User: The target is the catalytic subunit of Bacillus subtilis molybdopterin synthase, an enzyme of molybdenum cofactor biosynthesis.

Target sequence: MERFEITKTPINTENIIKKVEKREAGAITTFIGTVREWTNGKRTVRLEYEAYEPMAVQMLAQIGAEIEEKWEGASAAITHRIGVLDIGEAAVVIAVSSPHRKAAYEANEYAIERIKQIVPIWKKEIWEDGEQWIGDQLETTAYPNGKPDLSEGEQHD

Starting minibinder: GKSEEERQKLIKKLEEQIKLYDEAIAYVTEKINESSDSGYRENLKALKRDLIKLKKEVEEYLEEVKQ

Here is the predicted structure of the unmutated complex.
């Protein structure tokens, strides 16, 4: 059962949630990133995602490990889809289980932000009257700061 | 002791991350070289610069941990 994956097929959200179910969990939170029809006044027709899959998978797994260390008892599953996605399709699904709901929410938000910071995924927006490759420059502002901070969370205690 | 075990585990993780950055940088470089689309190239060049910066920061942290 792969908890961290890149896929070229539609994501089944229920399957992602099942990957984090366990007796000790009192809460499961789910984030679904979907393709929106309207962005900055333009009508999106579809998105194309690309990734360097070996690093993407390893970085997703790393985020999962970070979550387990920062929130005791938490577990995560993350699937990101690549290829051509239509309006309303899920590009990413993140499920986090935890003994308590606060940790499940916090860890899920952490996962979203870490994906933007370290996972090499990029996209093209295709709209009715044009197209543009969009680097995740807006999402990678943290990358120029170089904050690979796994060790800081582990050592300074 | 336990602190030294944690230090060595961290060192290994950082070294593995650096290798992944090298692989990603090489992959992105090849994708740039294969494309004649200027928008694609420019966005991937920006991503490549970000990967290089992140790799350097991991390398600097690794050296600090080794000291």
């Amino acid at each position: 059962m792969e908890r961290f994956e890149i896929t070229k097929t539609p994501i089944n959200t229920e399957n992602i949630i099942k990957k984090v179910e366990k007796r000790e969990a009192g809460a499961i939170t789910t984030f679904i990133g979907t393709v929106r029809e309207w962005t900055n006044g333009k009508r999106t027709v579809r998105l194309e995602y690309e990734a360097y899959e070996p690093m993407a998978v390893q970085m997703l797994a790393q985020i999962g490990a970070e979550i387990e260390e920062k929130w005791e008892g938490a577990s995560a599953a993350i699937t990101h889809r690549i290829g051509v996605l239509d309006i309303g399709e899920a590009a990413v699904v993140i499920a986090v289980s935890s003994p308590h709901r606060k940790a499940a929410y916090e860890a899920n938000e952490y996962a979203i932000e870490r994906i933007k910071q370290i996972v090499p995924i990029w996209k093209k927006e295709i709209w009715e009257d044009g197209e543009q490759w969009i680097g995740d420059q807006l999402e990678t502002t943290a990358y120029p700061n170089g904050k690979p901070d796994l060790s800081e969370g582990e050592q300074h205690d | 002791g336990k602190s030294e075990e944690e230090r060595q585990k961290l060192i290994k993780k950082l070294e593995e991350q650096i290798k992944l950055y090298d692989e990603a940088i090489a992959y992105v470089t090849e994708k740039i070289n294969e494309s004649s689309d200027s928008g694609y190239r420019e966005n991937l060049k920006a991503l490549k610069r970000d990967l290089i910066k992140l790799k350097k920061e991991v390398e600097e942290y690794l050296e600090e941990v080794k000291q």

Where does the binder sit?

Model: Its two helices lie against a largely nonpolar patch formed by the target's Tyr52, Met55, Trp122 and Trp133. All structures and binding outcomes here come from computed models of the complex, not from measurements. Each design is compared with the template, the best design up to that point.

User: What does E23K+A46S+L47V do?

Model: Binder Glu23, in the first helix, rests on target Tyr52. In the second, Ala46 has no steady partner and Leu47 meets target Trp122. This design is predicted to bind slightly more tightly and becomes the template. Lys23 and Val47 keep those partners, while Val47 and, faintly, Ser46 reach target Asp136. No single substitution can be credited.

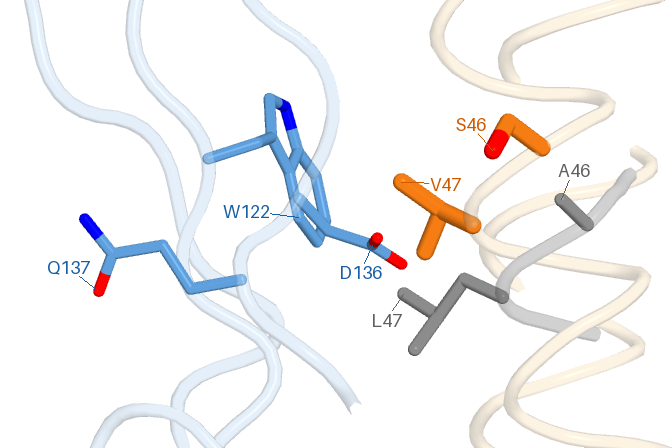
L47V and A46S near target Trp122, Asp136 and Gln137, with old side chains gray, new ones orange and target residues blue. Each close-up shows one of several predicted models, with close polar atoms joined by dashes; the text goes by what most predictions agree on, which may be fewer bonds.

User: And N43V?

Model: Binder Asn43, in the second helix, lies against target Trp133 and Gly135. Predicted binding is stronger, so Val43 is carried forward. It keeps both neighbors, and binder Leu20 and Leu51 gain target Pro54 and Pro120, respectively. A small nonpolar side chain probably suits the tryptophan surface better than an amide.

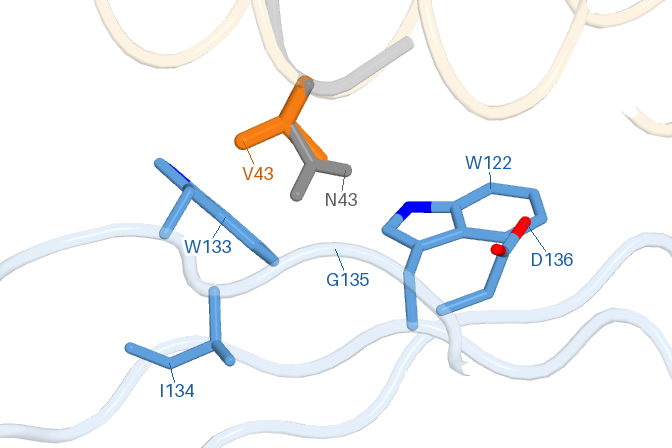
N43V beside target Trp122, Trp133, Ile134 and Gly135.

User: How about K2L+G39N+L54F?

Model: Binder Lys2 and Gly39 make no lasting contact, while Leu54 touches the target loop at Leu138 and Thr140 through Ala142. The combination is predicted to be slightly advantageous and is kept. In the second helix, Asn39 hydrogen-bonds to the backbone of target Trp133, and Phe54 meets target Ile118 and Thr140. Leu2 stays free. Either new interaction could help.

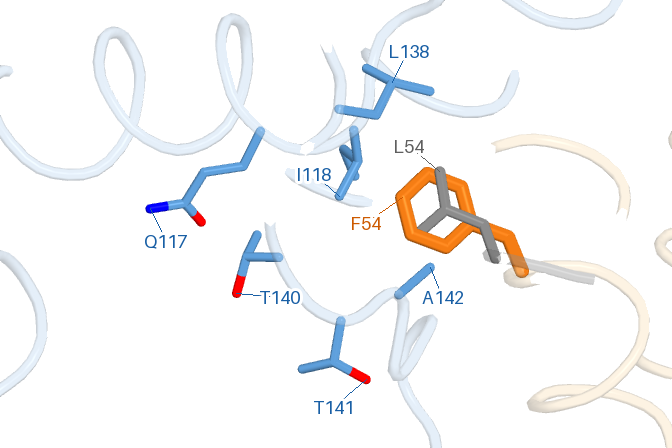
L54F among target Ile118, Leu138, Thr140 and Ala142.

User: What happens with Y40H+D50N+F54T?

Model: Binder Tyr40 hydrogen-bonds to target Glu50 and leans on Trp133. Binder Asp50 touches target Leu138, and Phe54 touches target Ile118 and Thr140. The set is predicted to be tolerated, with little change, and the template stays. His40 preserves the hydrogen bond, while Asn50 and Thr54 contact the target loop around Thr140, perhaps offsetting the lost phenyl ring.

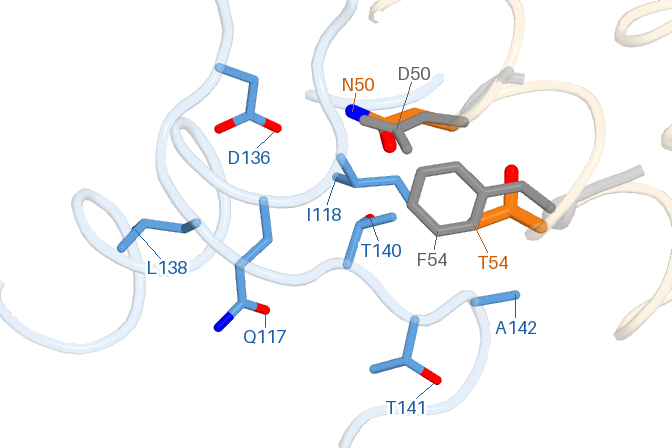
F54T and D50N near target Ile118, Leu138, Thr140 and Thr141.

User: What about Q17L?

Model: Binder Gln17, in the first helix, only grazes target Met55, Gln58, Gln62 and Asn145. The substitution is predicted to stabilize the complex and joins the template. Leu17 settles against target Gln58 and Pro148, binder Leu14 gains target Pro148 and Leu150, and binder Lys13 also reaches that leucine. The added nonpolar surface seems to give the target's C-terminal tail a resting place.

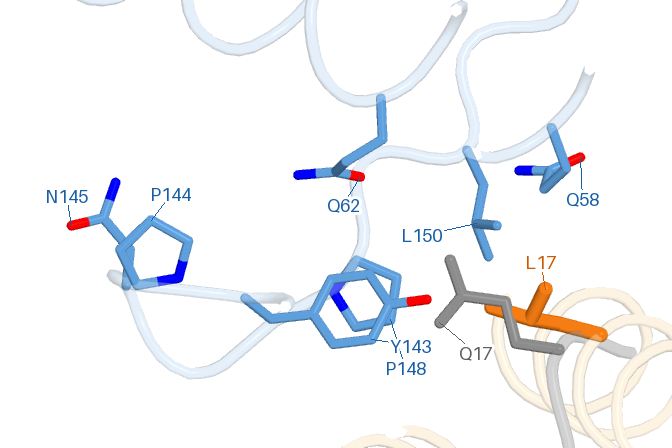
Q17L with target Gln58, Gln62, Pro148 and Leu150.

User: And N39G+V43N+S46A?

Model: Binder Asn39 bonds to the target's Trp133 backbone, Val43 covers target Trp133 and Ile134, and Ser46 now bonds to target Gln137. Predicted binding is far weaker. The binder shifts, Gly39 loses contact and Ala46 only brushes target Tyr143, although Asn43 finds backbone hydrogen bonds. This fits the earlier preference for Val43, but the three reversions cannot be separated.

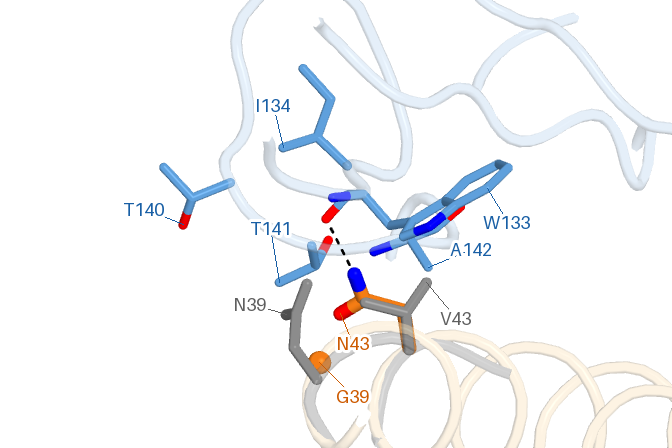
V43N and N39G near target Trp133, Ile134 and Ala142, with the old binder laid onto the new pose.

User: What does Y61W do?

Model: Binder Tyr61, late in the second helix, lies on target Lys147 and Pro148. Predicted binding is essentially unchanged, so tyrosine stays. Trp61 touches the same pair, suggesting that either aromatic ring can support this stretch of tail.

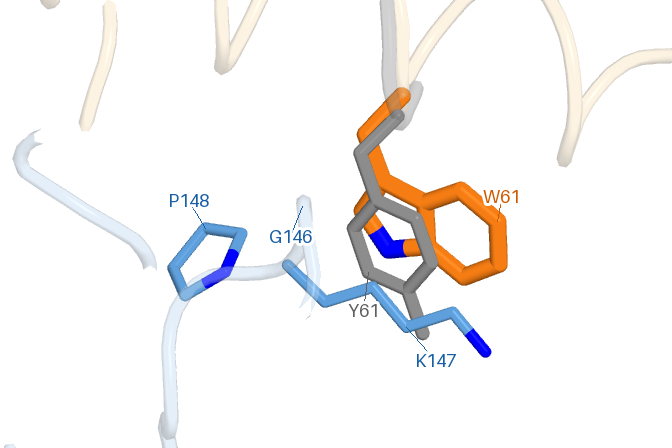
Y61W against target Gly146, Lys147 and Pro148.

User: How does N39E fare?

Model: Binder Asn39 touches target Trp133 and hydrogen-bonds to its backbone. This design is predicted to bind more weakly. Glu39 contacts target Gln132 instead, and the bond disappears. An amide can donate a hydrogen bond where a carboxylate cannot, which may explain the difference.

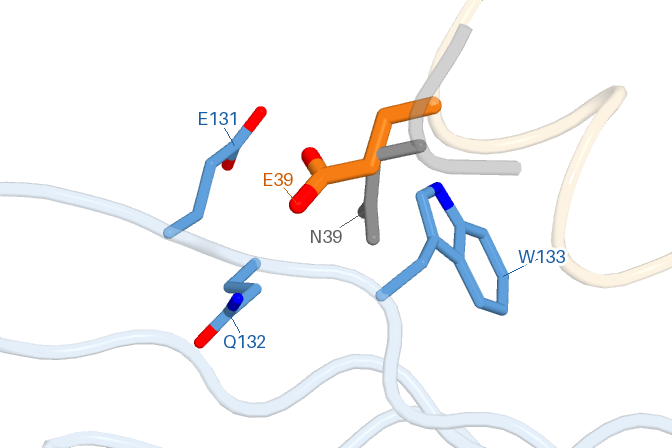
N39E near target Glu131, Gln132 and Trp133.

User: And N39L?

Model: This replaces the same asparagine at target Trp133. By the model, the design is much less likely to bind. Leu39 lies on target Ile134 and Gly135 in an altered pose, without the hydrogen bond. Nonpolar contact apparently does not replace that directional link.

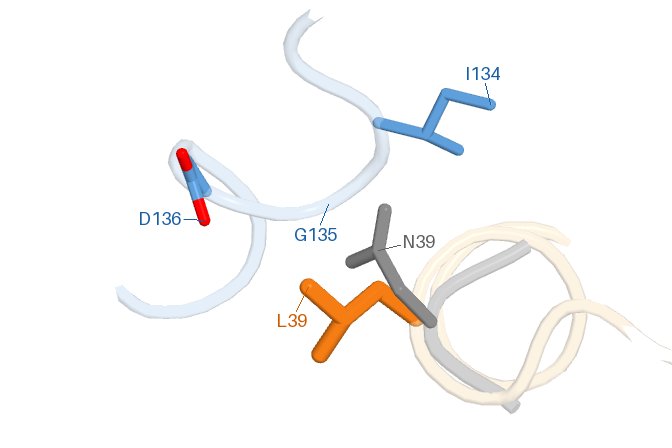
N39L near target Ile134, Gly135 and Asp136, with the old binder laid onto the new pose.

User: What about Y21V+Y27I+Y61T?

Model: Binder Tyr21 touches target Met55 and hydrogen-bonds to target Tyr143. Tyr27 spans target Tyr52 and Trp122, and Tyr61 meets target Lys147 and Pro148. The set is predicted to be very damaging. The binder moves, with Val21 retaining only target Met55, Ile27 only target Tyr52, and Thr61 skimming target Pro144. The shorter side chains probably cannot span what the rings do.

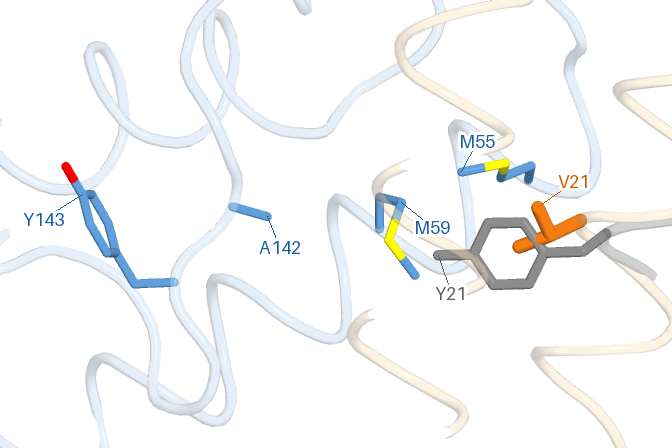
Y21V with target Met55, Met59 and Tyr143.

User: What happens with A24Y+E57M+V58F?

Model: Binder Ala24 sits against target Tyr52 and Met55. Glu57 bonds to the target backbone at Ala142 and Tyr143, and Val58 touches target Tyr143 and Pro148. The model makes binding far less likely. It yields no reliable placement, so new contacts cannot be read. Crowding by the two rings and loss of the glutamate's bonds are both plausible causes.

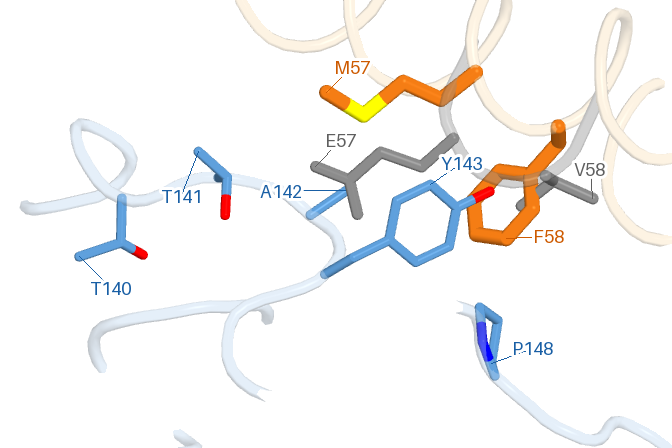
E57M and V58F with target Ala142, Tyr143 and Pro148.

User: And K13E?

Model: Binder Lys13, in the first helix, touches target Leu150 and forms a salt bridge with target Glu152. Predicted binding is weaker. Glu13 has no steady partner, and neighboring Leu14 loses the target's tail too. The reversed charge likely repels this acidic segment.

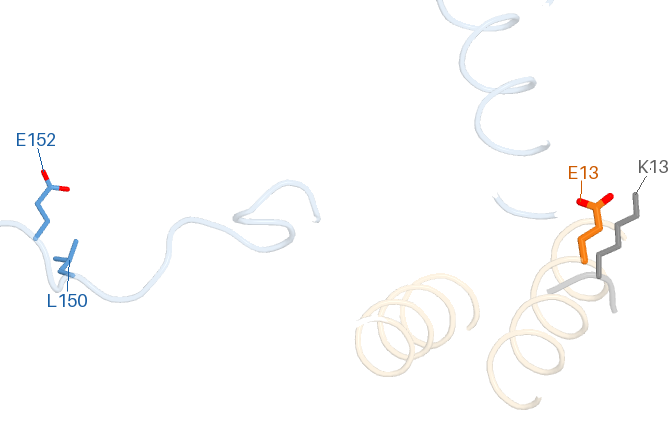
K13E beside target Leu150 and Glu152.

User: What does L51K do?

Model: Binder Leu51, midway along the second helix, rests on target Pro120. Lysine is predicted to destabilize the complex greatly. It touches target Met55 and Pro120 and bonds to the target's Ile118 backbone, but the pose changes and binder Lys13 and Leu14 lose tail contacts. Placing a charge in this nonpolar area probably costs more than the bond returns.

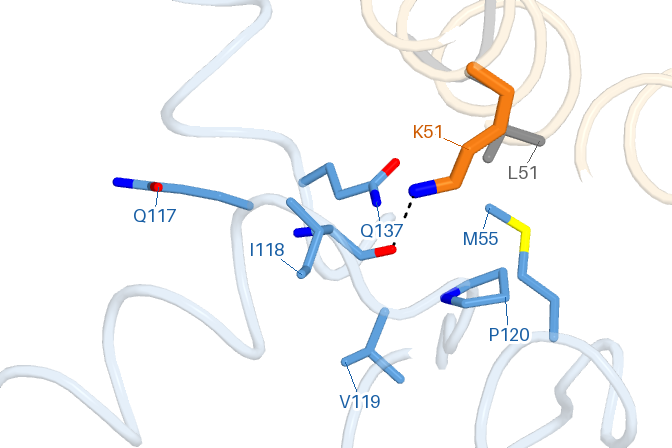
L51K near target Met55, Ile118 and Pro120, with the old binder laid onto the new pose.

User: How about K9R+V43F+V58L?

Model: Binder Lys9 has no regular contact, Val43 meets target Trp133 and Ile134, and Val58 meets target Tyr143 and Pro148. This design is predicted to bind much more weakly. Arg9 remains free and Phe43 adds target Trp122 and Gly135, but the binder is displaced and Leu58 trades its partners for target Pro144. Extra bulk at either valine may spoil the fit.

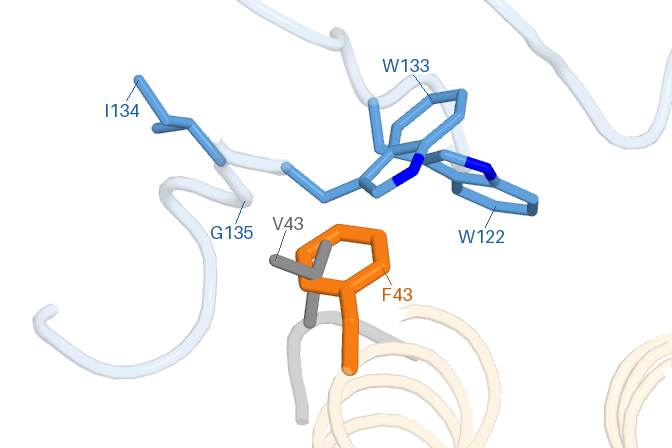
V43F among target Trp122, Trp133, Ile134 and Gly135.

User: And V28W?

Model: Binder Val28, in the first helix, just reaches target Trp122. The substitution is predicted to be severely damaging. No dependable pose emerges, so contacts offer no explanation, though there may simply be too little room for an indole ring.

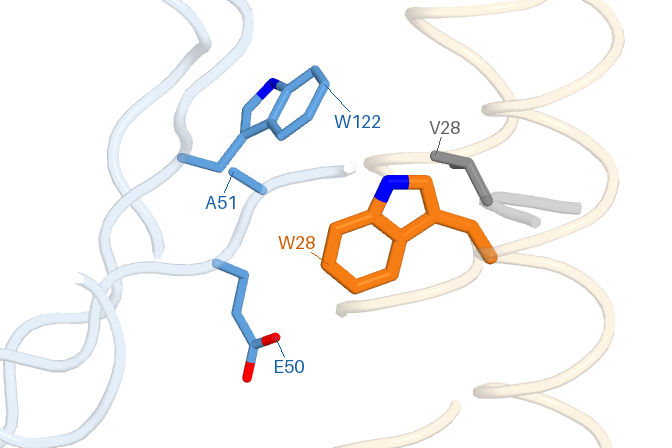
V28W with target Glu50, Ala51 and Trp122.

User: What about L20V+L44W+F54I?

Model: Binder Leu20 covers target Pro54, Met55 and Gln58, Leu44 meets target Trp122, and Phe54 touches target Ile118, Thr141 and Ala142. Predicted binding is far weaker, and the binder's position is uncertain. Since threonine at 54 is tolerated in another combination, a shortened residue 20 or oversized residue 44 seems the likelier cause, but neither is isolated.

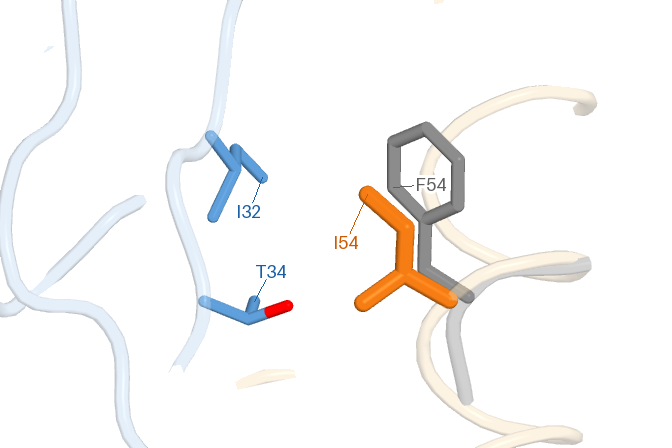
F54I with target Ile32 and Thr34, the old binder laid onto the new pose.

User: How does Y21I+N39F+L44M fare?

Model: Binder Tyr21 and Asn39 hydrogen-bond to target Tyr143 and the Trp133 backbone, respectively, and Leu44 rests on target Trp122. Together the substitutions are predicted to destabilize the complex sharply. In a shifted pose, Ile21 keeps target Met55, Phe39 lies along target Gln132 through Ile134, and Met44 keeps target Trp122. Losing both hydrogen bonds plausibly contributes.

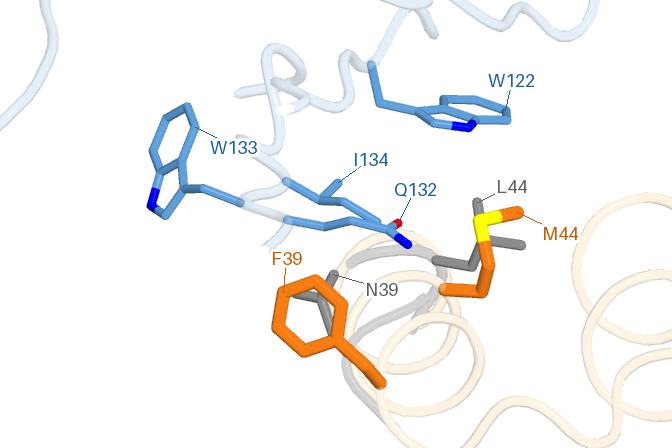
N39F and L44M near target Trp122, Gln132, Trp133 and Ile134.

User: And K9A+K13E+Y40K?

Model: Binder Lys9 is unengaged, Lys13 pairs with target Glu152, and Tyr40 contacts target Glu50 and Trp133. The design is predicted to bind slightly more weakly. Ala9 and Glu13 lack partners, but the binder moves and its Lys40 and Glu42 form salt bridges with target Glu50 and Lys147, respectively. These may soften the loss seen with K13E alone.

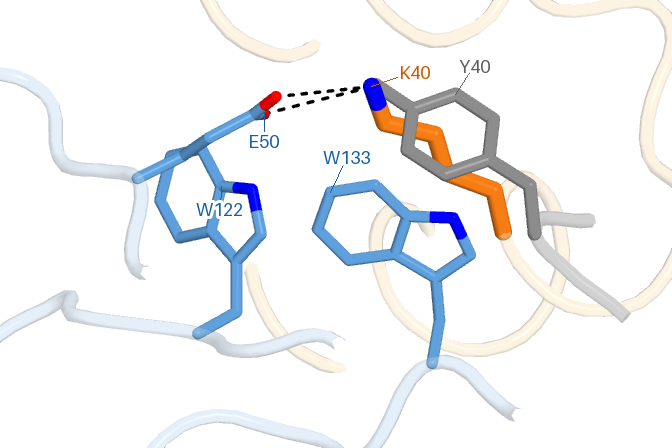
Y40K beside target Glu50, Trp122 and Trp133.

User: What does K23V+A24T+L44F do?

Model: Binder Lys23 touches target Tyr52, Ala24 touches target Tyr52 and Met55, and Leu44 touches target Trp122. By the model, binding is much less likely, with no trustworthy pose to inspect. Positions 24 and 44 may lack room for larger groups, and the beta-branched valine and threonine could also weaken the first helix.

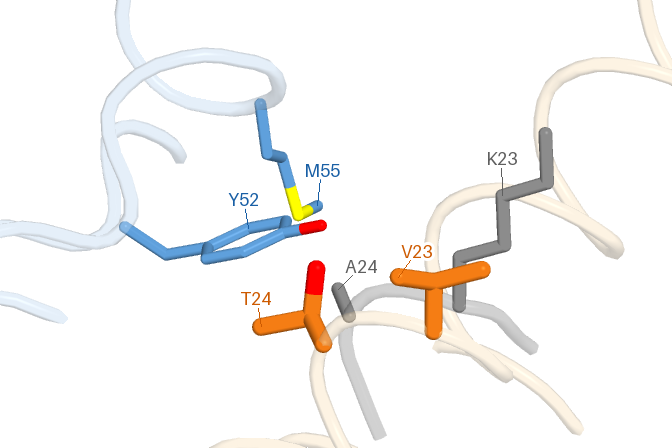
A24T and K23V with target Tyr52 and Met55.

User: Which design comes out best overall?

Model: The template established by Q17L, which carries K2L+Q17L+E23K+G39N+N43V+A46S+L47V+L54F. It is predicted to bind far more tightly than the start, and its interface is modelled with confidence.

Final sequence: GLSEEERQKLIKKLEELIKLYDKAIAYVTEKINESSDSNYREVLKSVKRDLIKFKKEVEEYLEEVKQ

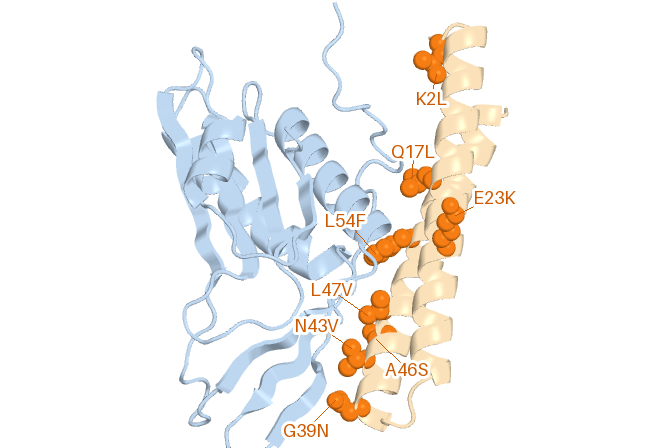
The final complex, with the target pale blue, the binder pale orange and side chains that differ from the start as orange spheres.

User: What does this target want from a binder?

Model: The predictions favor a closely fitted nonpolar center. Binder Leu20, Tyr21, a small Ala24 and Tyr27 cover the region of target Tyr52 and Met55, while aliphatic Val43, Leu44, Val47 and Leu51 cover target Trp133, Trp122 and Pro120. Beside that center, they favor binder Asn39 bonding to the target's Trp133 backbone, and a polar partner at position 40 for target Glu50.

They also favor holding the target's tail, with binder Leu14, Leu17, Val58 and an aromatic residue at 61 around target Pro148, binder Glu57 bonding to the tail's backbone, and a positive residue at 13 facing target Glu152.

Single substitutions argue against lysine at binder position 51, tryptophan at 28, glutamate at 13, and glutamate or leucine at 39. With less certainty, the combinations argue against enlarging positions 24, 43, 44 and 58, or replacing the interface tyrosines together with short side chains.